# Antibody variants against a bacterial MoaD/ThiS family protein

The target is a bacterial MoaD/ThiS family protein: METADKNARGCQTAIQVLYFGLVRNAVKEAEETVMLPAGATVRDLLDILCQKHGEPLSDALFTVEGTLTASAMILLDGTNIYYAKGLDTEIDNQKSLHVLLTTTAMAGG

Starting antibody Fv, numbered sequentially along each chain: VH: QVQLQESGPGLVKPSETLSLTCTVSGFNVGVSNWHWVRQAPGKGLEWLGVINVLVGEEYNTPFTSRLTISVDTSKNQFSLKLSSVTAADTAVYYCARFRIRVIDHWGQGTLVTVSS VL: EIVLTQSPDFQSVTPKEKVTITCRASQSVGTYLHWYQQKPDQSPKLLIKHRSVLQSGIPSRFSGSGSGTDFTLTINSLEAEDAATYYCQQSLNNLWTFGQGTKLEIK

The two are predicted to dock like this:
Amino acid sequence: METADKNARGCQTAIQVLYFGLVRNAVKEAEETVMLPAGATVRDLLDILCQKHGEPLSDALFTVEGTLTASAMILLDGTNIYYAKGLDTEIDNQKSLHVLLTTTAMAGG
Amino acid sequence: QVQLQESGPGLVKPSETLSLTCTVSGFNVGVSNWHWVRQAPGKGLEWLGVINVLVGEEYNTPFTSRLTISVDTSKNQFSLKLSSVTAADTAVYYCARFRIRVIDHWGQGTLVTVSS
Amino acid sequence: EIVLTQSPDFQSVTPKEKVTITCRASQSVGTYLHWYQQKPDQSPKLLIKHRSVLQSGIPSRFSGSGSGTDFTLTINSLEAEDAATYYCQQSLNNLWTFGQGTKLEIK
């Protein structure tokens, strides 16, 4: 971590989070920008967002086991993380994360 | 592997400031939620507070005037300062990580004794 | 503040018996109630998260139930290594409180 901060440039990644559909009921803004440290994953980003927005978002996205609900869809630069490493997908140089619930809708929230 | 280790002086004089550091290895302290919990001898667990670098701090009500929790991202550490300590602040202090609705890691704890 | 009250404070038990520990919350915590085991000179160990989800590596003789304000930890067929202090903890809104603890000893 020290090397990233020595140059005053940081190794932070800026990512724009966009919320679509019913998941907007769980958040106050349709989009937001988050700064992530180098090596952060989609899991790390979603944890930050759930801390900020609370149970409405965490209950919409996660089971009590800590896995994504079947209705949650997460796209990293337009690619569903299911086809990458899921929640363990590293955010490297991607610019956007889309968060939405499928037509099967959140079970509660 | 993620590991948390508390460090700091084992003995603090009354009226002084108790200062502890939790060193995080295997994970970036700049994400997730970092907690301090203590346990006085023979007593139960007492939550002190939490910090998330991007969201901020929250303290248990009895400690709001005396407690500061902070993060040093350059050292990958988070810290506790508790001012104006008395013998009642003698306890084992634990750091812990809360992530995606659960506590998933605890430090091993460090005893701090407040005595002349 | 959400107060968690455990019962009993202390219980001396015989191996292989069923043990039930209760936790009552002063207001509803939904399913955001967790159980920990703590042995002397050790940090707490998560047993059960979100009322009833058994943590990986925890023996199946441990189970949890309840909702809202009333929660139960059950140990079916107690083993000698289960002698410990047990705590409930709530995490509603990321503001933790703990029950006062229940100490189990082997007769």

All structures and outcomes here are computed predictions, and none has been checked by experiment.

## Step 1: heavy Asn33Gln, light Leu92Tyr/Asn93Gly

Heavy Asn33Gln replaces a hydrogen-bond partner of target Gln51, while light Leu92Tyr/Asn93Gly changes residues that meet target Glu55. The variant greatly underperforms the start in silico. It has no reliable modelled pose, and no single swap can be blamed. The start remains the working design.

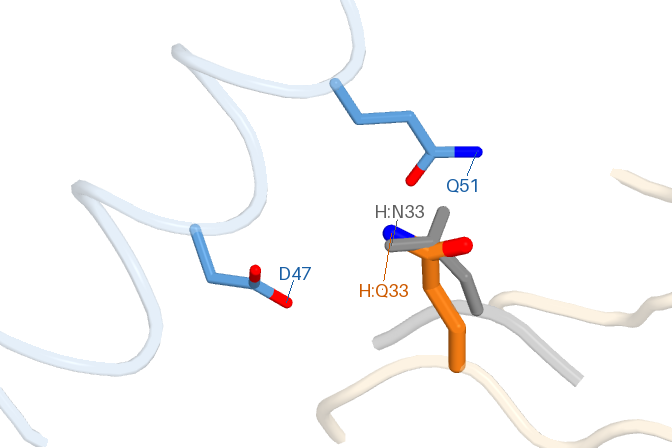
Heavy Asn33Gln, with the old side chain gray, the new one orange, and target Asp47 and Gln51 blue. Throughout, dashed lines are the polar contacts of just the one model drawn; the discussion ignores those that don't recur across predictions.

## Step 2: light Tyr32Phe

Light Tyr32, which lies against target Glu55 and hydrogen-bonds to Asp59, becomes phenylalanine. Predicted affinity decreases sharply, and the pose becomes uncertain. Only a hydroxyl is removed, so its bond to this acidic patch probably matters.

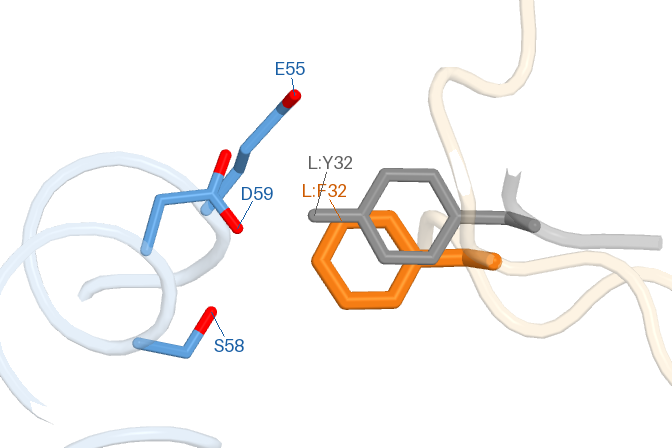
Light Tyr32Phe with target Glu55, Ser58 and Asp59.

## Step 3: heavy Ser32Lys/Ile100Ala

Heavy Ser32 grazes target Asp47, while heavy Ile100 sits against Arg43, Asp47 and Phe62, its backbone bonding to Asp47. With Ser32Lys/Ile100Ala, the antibody underperforms badly in silico. No dependable pose emerges; lost nonpolar bulk or crowding by lysine could be responsible.

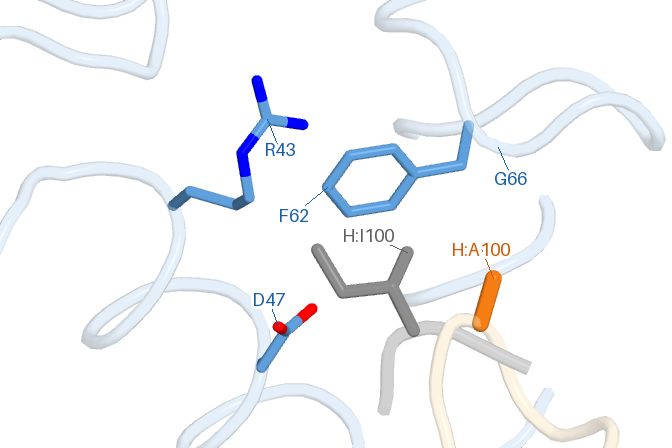
Heavy Ile100Ala with target Arg43, Asp47 and Phe62.

## Step 4: heavy Arg99Ile

Isoleucine replaces heavy Arg99, which forms a salt bridge with target Asp44 but sits near the like-charged Arg43. Predicted affinity is essentially unchanged, and arginine stays. In a shifted pose, isoleucine still touches target Arg43 and Asp47. Relief from repulsion may offset the lost bridge.

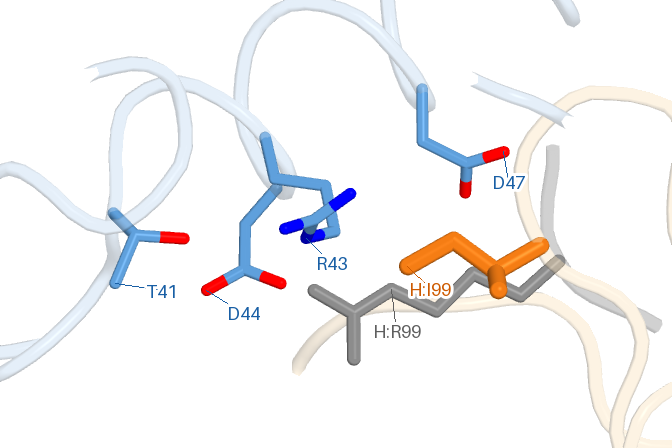
Heavy Arg99Ile with target Arg43, Asp44 and Asp47.

## Step 5: heavy Arg101Ser, light Tyr32Trp

Serine replaces heavy Arg101, which touches target Ser58, pairs with Asp59 and bonds to the Phe62 backbone. Light Tyr32, another Asp59 partner, becomes tryptophan. A large decrease in predicted affinity follows. The pose is unresolved, plausibly because both swaps withdraw polar groups from Asp59.

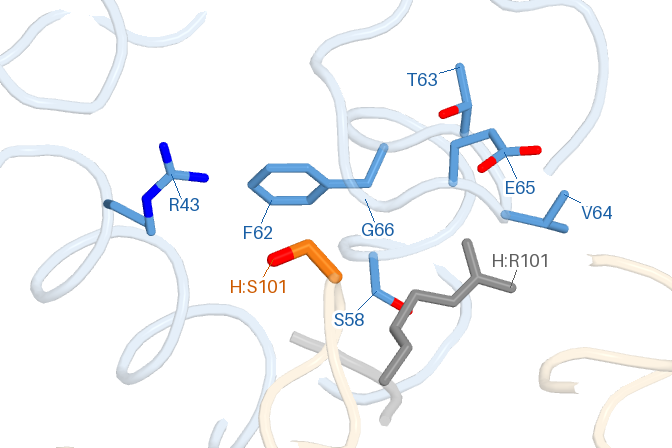
Heavy Arg101Ser laid onto the earlier pose, with target Ser58, Phe62 and Val64.

## Step 6: heavy Ile100Leu/Arg101Lys, light Leu92Phe

Heavy Ile100Leu/Arg101Lys alters the CDR-H3 residues that meet target Phe62, and light Leu92Phe enlarges a neighbor of target Glu55. In silico, this combination underperforms by a wide margin, with no trustworthy pose. Preserving hydrophobicity and charge in CDR-H3 may not suffice, though the light swap could also contribute.

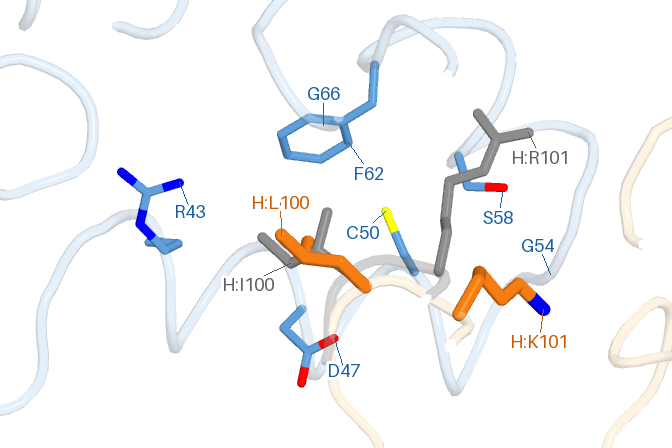
Heavy Ile100Leu/Arg101Lys with target Asp47, Ser58 and Phe62.

## Step 7: heavy Val31Leu

Heavy Val31, in contact with target Pro37, Asp44 and Ile48, becomes leucine. Predicted affinity increases greatly, making this the working design. Leucine keeps Pro37 and Asp44 and trades Ile48 for Ala40. Its longer nonpolar side chain probably fits this patch more closely.

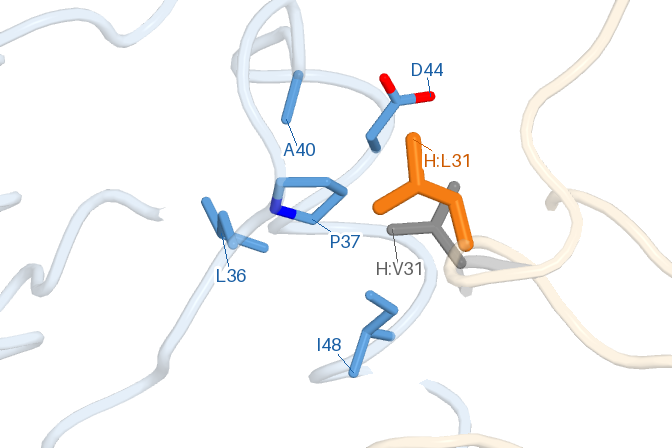
Heavy Val31Leu with target Pro37, Ala40, Asp44 and Ile48.

## Step 8: heavy Asn33Leu

Leucine takes the place of heavy Asn33, which rests against target Gln51. The variant falls far short of the working design in silico and cannot be placed reliably. Since the side chains are similar in size, the polar amide is the likely missing feature.

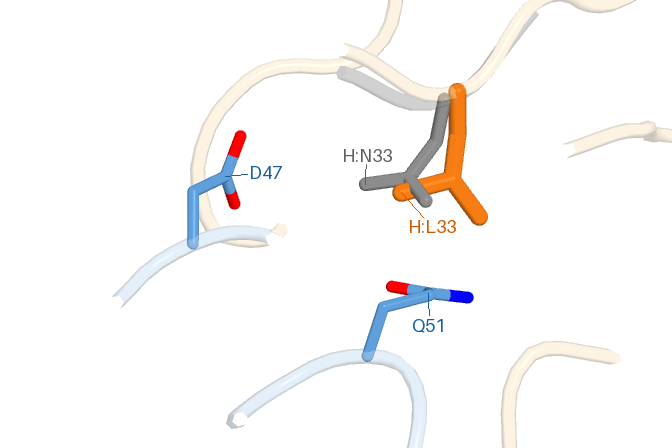
Heavy Asn33Leu with target Asp47 and Gln51.

## Step 9: heavy Asn52Val/Ile100Tyr

Heavy Asn52Val/Ile100Tyr changes a neighbor of target Gln51 and the isoleucine among Arg43, Asp47 and Phe62. Predicted affinity decreases steeply. Without a credible pose, an oversized ring and a lost amide both remain possible causes.

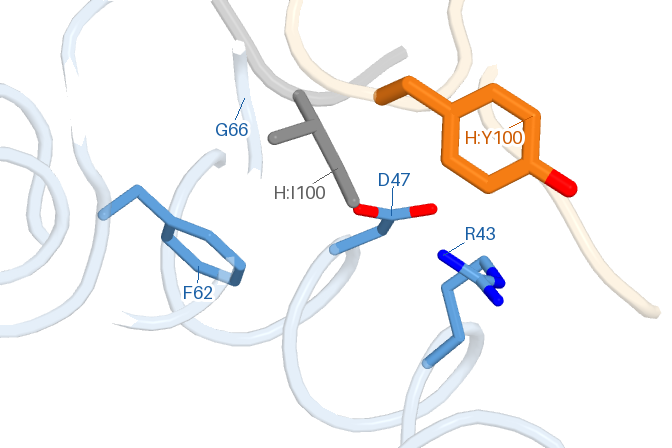
Heavy Ile100Tyr with target Arg43, Asp47 and Phe62.

## Step 10: heavy Phe27Ser/Arg101Ile, light Ser91Asp

Heavy Phe27Ser and light Ser91Asp alter residues that skim target Asp44 and Glu55, respectively; heavy Arg101Ile replaces the arginine bonded to Asp59 and Phe62. Together they underperform severely in silico. Heavy Ile101 only brushes target Thr63 and Gly66, and the other new residues make no lasting contact. Losing arginine's bonds, or adding an acid near Glu55, may outweigh new light-chain contacts with target Glu65.

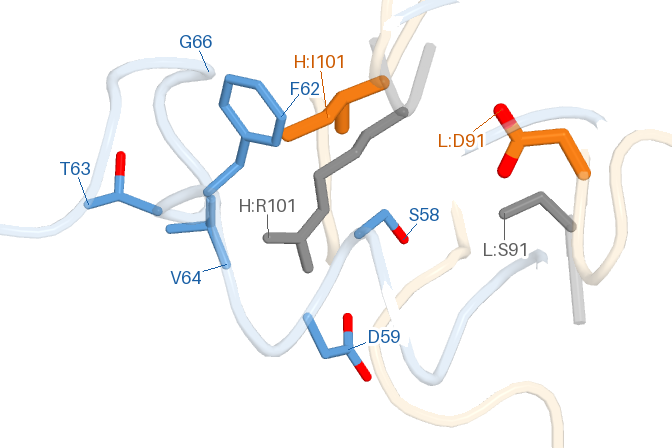
Heavy Arg101Ile and light Ser91Asp with target Asp59, Phe62, Thr63 and Gly66.

## Step 11: heavy Leu31Val/Asn33Glu

Heavy Leu31, against target Pro37, Ala40 and Asp44, returns to valine, and heavy Asn33, beside Gln51, becomes glutamate. The decrease in predicted affinity is large, and the pose is uncertain. Undoing step 7 probably hurts, and glutamate may also repel target Asp47.

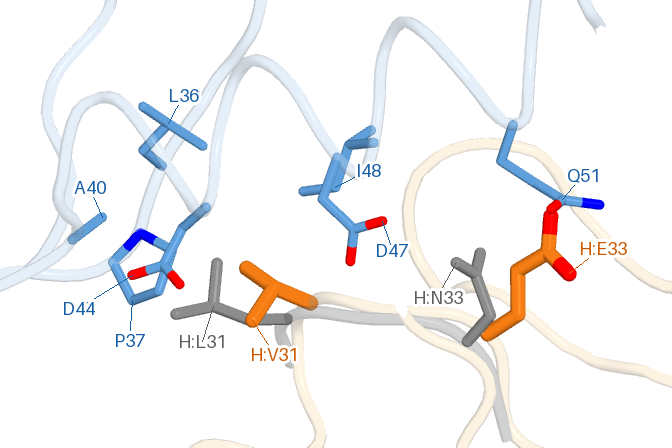
Heavy Leu31Val/Asn33Glu laid onto the earlier pose, with target Pro37, Ala40, Asp47 and Gln51.

## Step 12: heavy Leu54Ile

Heavy Leu54, touching target Val34 and Ile48, becomes isoleucine. This variant outperforms the working design in silico and replaces it. Isoleucine retains only Ile48, and heavy Asn52 leaves target Gln51, but hydrogen bonds appear from heavy Asn33 to target Asp47 and heavy Arg101 to the target Ser58 backbone. The benefit may therefore be indirect.

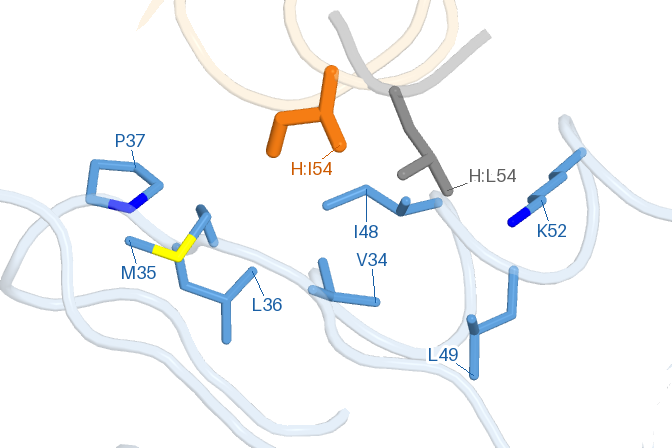
Heavy Leu54Ile with target Val34 and Ile48.

## Step 13: heavy Arg101His, light Tyr32Arg

Heavy Arg101His and light Tyr32Arg each replace a partner of target Asp59. Predicted affinity decreases markedly. Light Arg32 forms salt bridges with target Glu55 and Asp59, while heavy His101 merely leans on Phe62. Relocating the positive charge apparently cannot make up for the original hydrogen bonds.

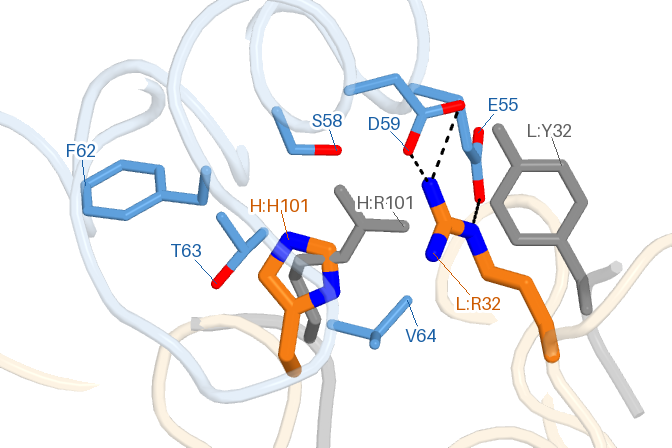
Heavy Arg101His and light Tyr32Arg with target Glu55, Asp59 and Phe62.

## Step 14: heavy Leu31Lys/Ile54Met, light Leu92Lys

Heavy Leu31Lys/Ile54Met changes the residues on the target's Pro37 patch and Ile48, and light Leu92Lys changes one grazing Glu55. The variant strongly underperforms in silico. Heavy Lys31 and light Lys92 form salt bridges with target Asp44 and Glu55, respectively, while heavy Met54 moves to Val34 and Met35. The bridges may not repay the cost of stripping water from the lysines and rearranging the packing.

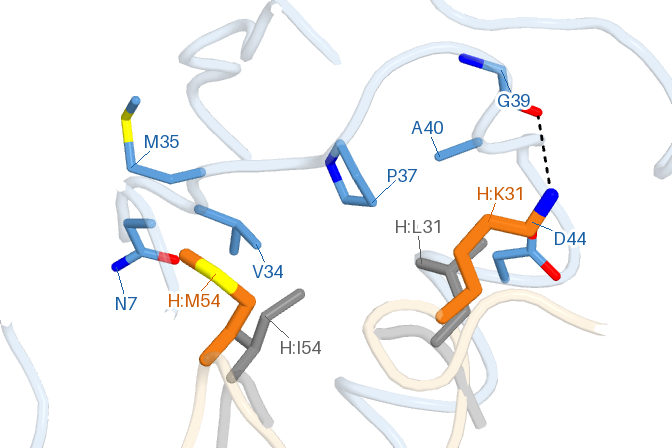
Heavy Leu31Lys/Ile54Met with target Val34, Met35, Pro37 and Asp44.

## Step 15: heavy Ile54Val/Arg99Tyr, light Leu92Tyr

Heavy Ile54Val/Arg99Tyr trims the residue on target Ile48 and replaces the arginine by Arg43 and Asp44; light Leu92Tyr lies at the fringe of Glu55. Predicted affinity increases, and all three swaps are kept. Heavy Val54 retains Ile48, and light Tyr92 stays peripheral. Heavy Tyr99 lies against target Arg43 and Asp47 and hydrogen-bonds to Asp44. A polar contact without charge repulsion may help, though this swap is not isolated.

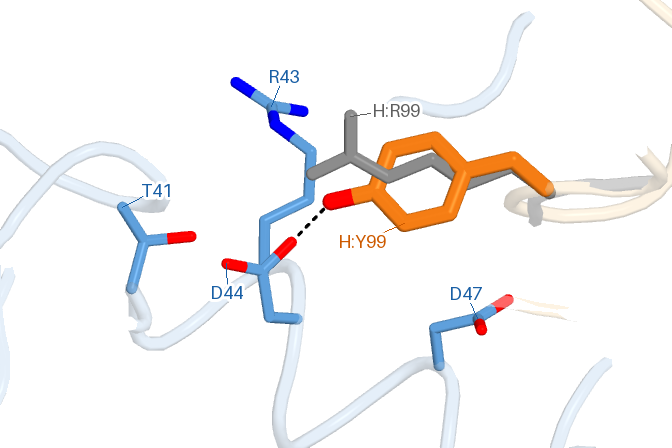
Heavy Arg99Tyr with target Arg43, Asp44 and Asp47.

## Step 16: heavy Phe98Ala, light Asn93Gly

Alanine replaces heavy Phe98, which scarcely reaches target Asp47, and glycine replaces light Asn93, now without a stable target contact. The pair outperforms the working design in silico and is carried forward. Neither residue gains contacts, but the pose shifts: heavy Val50 meets target Gln51, heavy Val54 reaches Val34, and heavy Tyr99 moves its hydrogen bond to Arg43. Smaller residues may let the loops resettle.

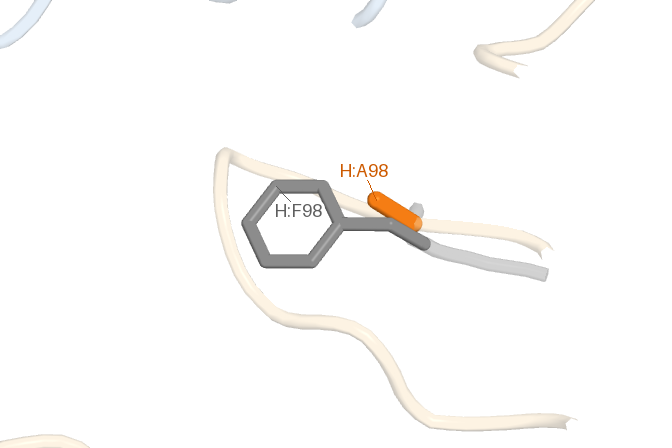
Heavy Phe98Ala, with no target residue close enough to draw.

## Step 17: heavy Phe27Asn/Val55Tyr

Heavy Phe27Asn/Val55Tyr changes one residue skimming target Asp44 and another resting on Lys52. Predicted affinity holds about level, so neither swap is kept. Heavy Asn27 makes no persistent contact, while heavy Tyr55 hydrogen-bonds to target Glu32 and touches Ile48, Leu49 and Lys52. The contacts do not explain the lack of gain.

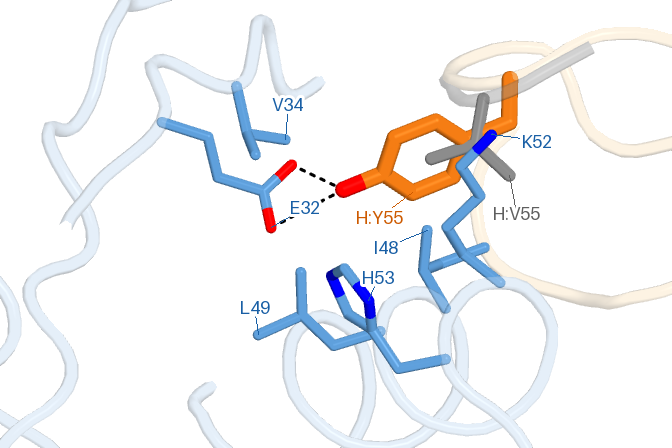
Heavy Val55Tyr with target Glu32, Ile48, Leu49 and Lys52.

## The final design and what the target favors

The best design comes from step 16 and far outperforms the start in silico, with a confidently modelled interface. It carries heavy Val31Leu/Leu54Val/Phe98Ala/Arg99Tyr and light Leu92Tyr/Asn93Gly.

Final sequence: VH: QVQLQESGPGLVKPSETLSLTCTVSGFNVGLSNWHWVRQAPGKGLEWLGVINVVVGEEYNTPFTSRLTISVDTSKNQFSLKLSSVTAADTAVYYCARAYIRVIDHWGQGTLVTVSS VL: EIVLTQSPDFQSVTPKEKVTITCRASQSVGTYLHWYQQKPDQSPKLLIKHRSVLQSGIPSRFSGSGSGTDFTLTINSLEAEDAATYYCQQSYGNLWTFGQGTKLEIK

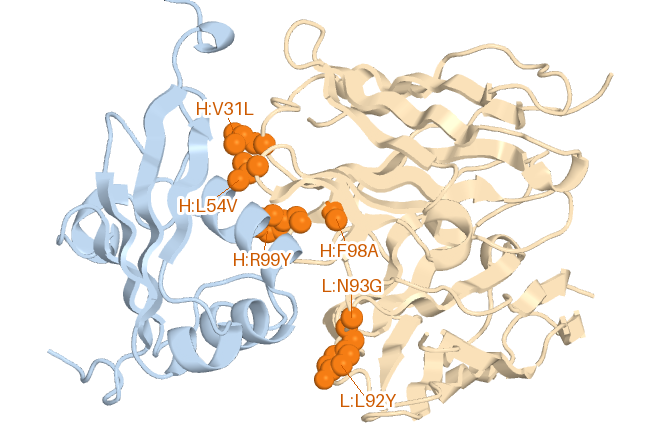
The final complex, with the target pale blue, the binder pale orange and side chains that differ from the start as orange spheres.

The predictions favor nonpolar side chains at one end of the site: leucine at heavy 31 against target Pro37 and Ala40, the clearest single gain, and a beta-branched residue at heavy 54 against Ile48. Along the target helix from Arg43 to Gln51, they favor the small amide of heavy Asn33, the branched bulk of heavy Ile100 and, more tentatively, a neutral hydrogen-bonding tyrosine at heavy 99. Small residues at heavy 98 and light 93 are favored as a pair.

Around target Glu55 and Asp59, the predictions favor light Tyr32 with its hydroxyl. They also favor keeping heavy Arg101, although its partners vary with the pose: in the final model it bonds to the backbone of target Cys50 and Gln51.

They argue against replacing heavy Asn33, Ile100 or Arg101, or light Tyr32. Every variant that does so greatly underperforms in silico, though Ile100 and Arg101 are never swapped alone. They also discourage trading fitted packing or hydrogen bonds for extra salt bridges, however acidic the target surface looks.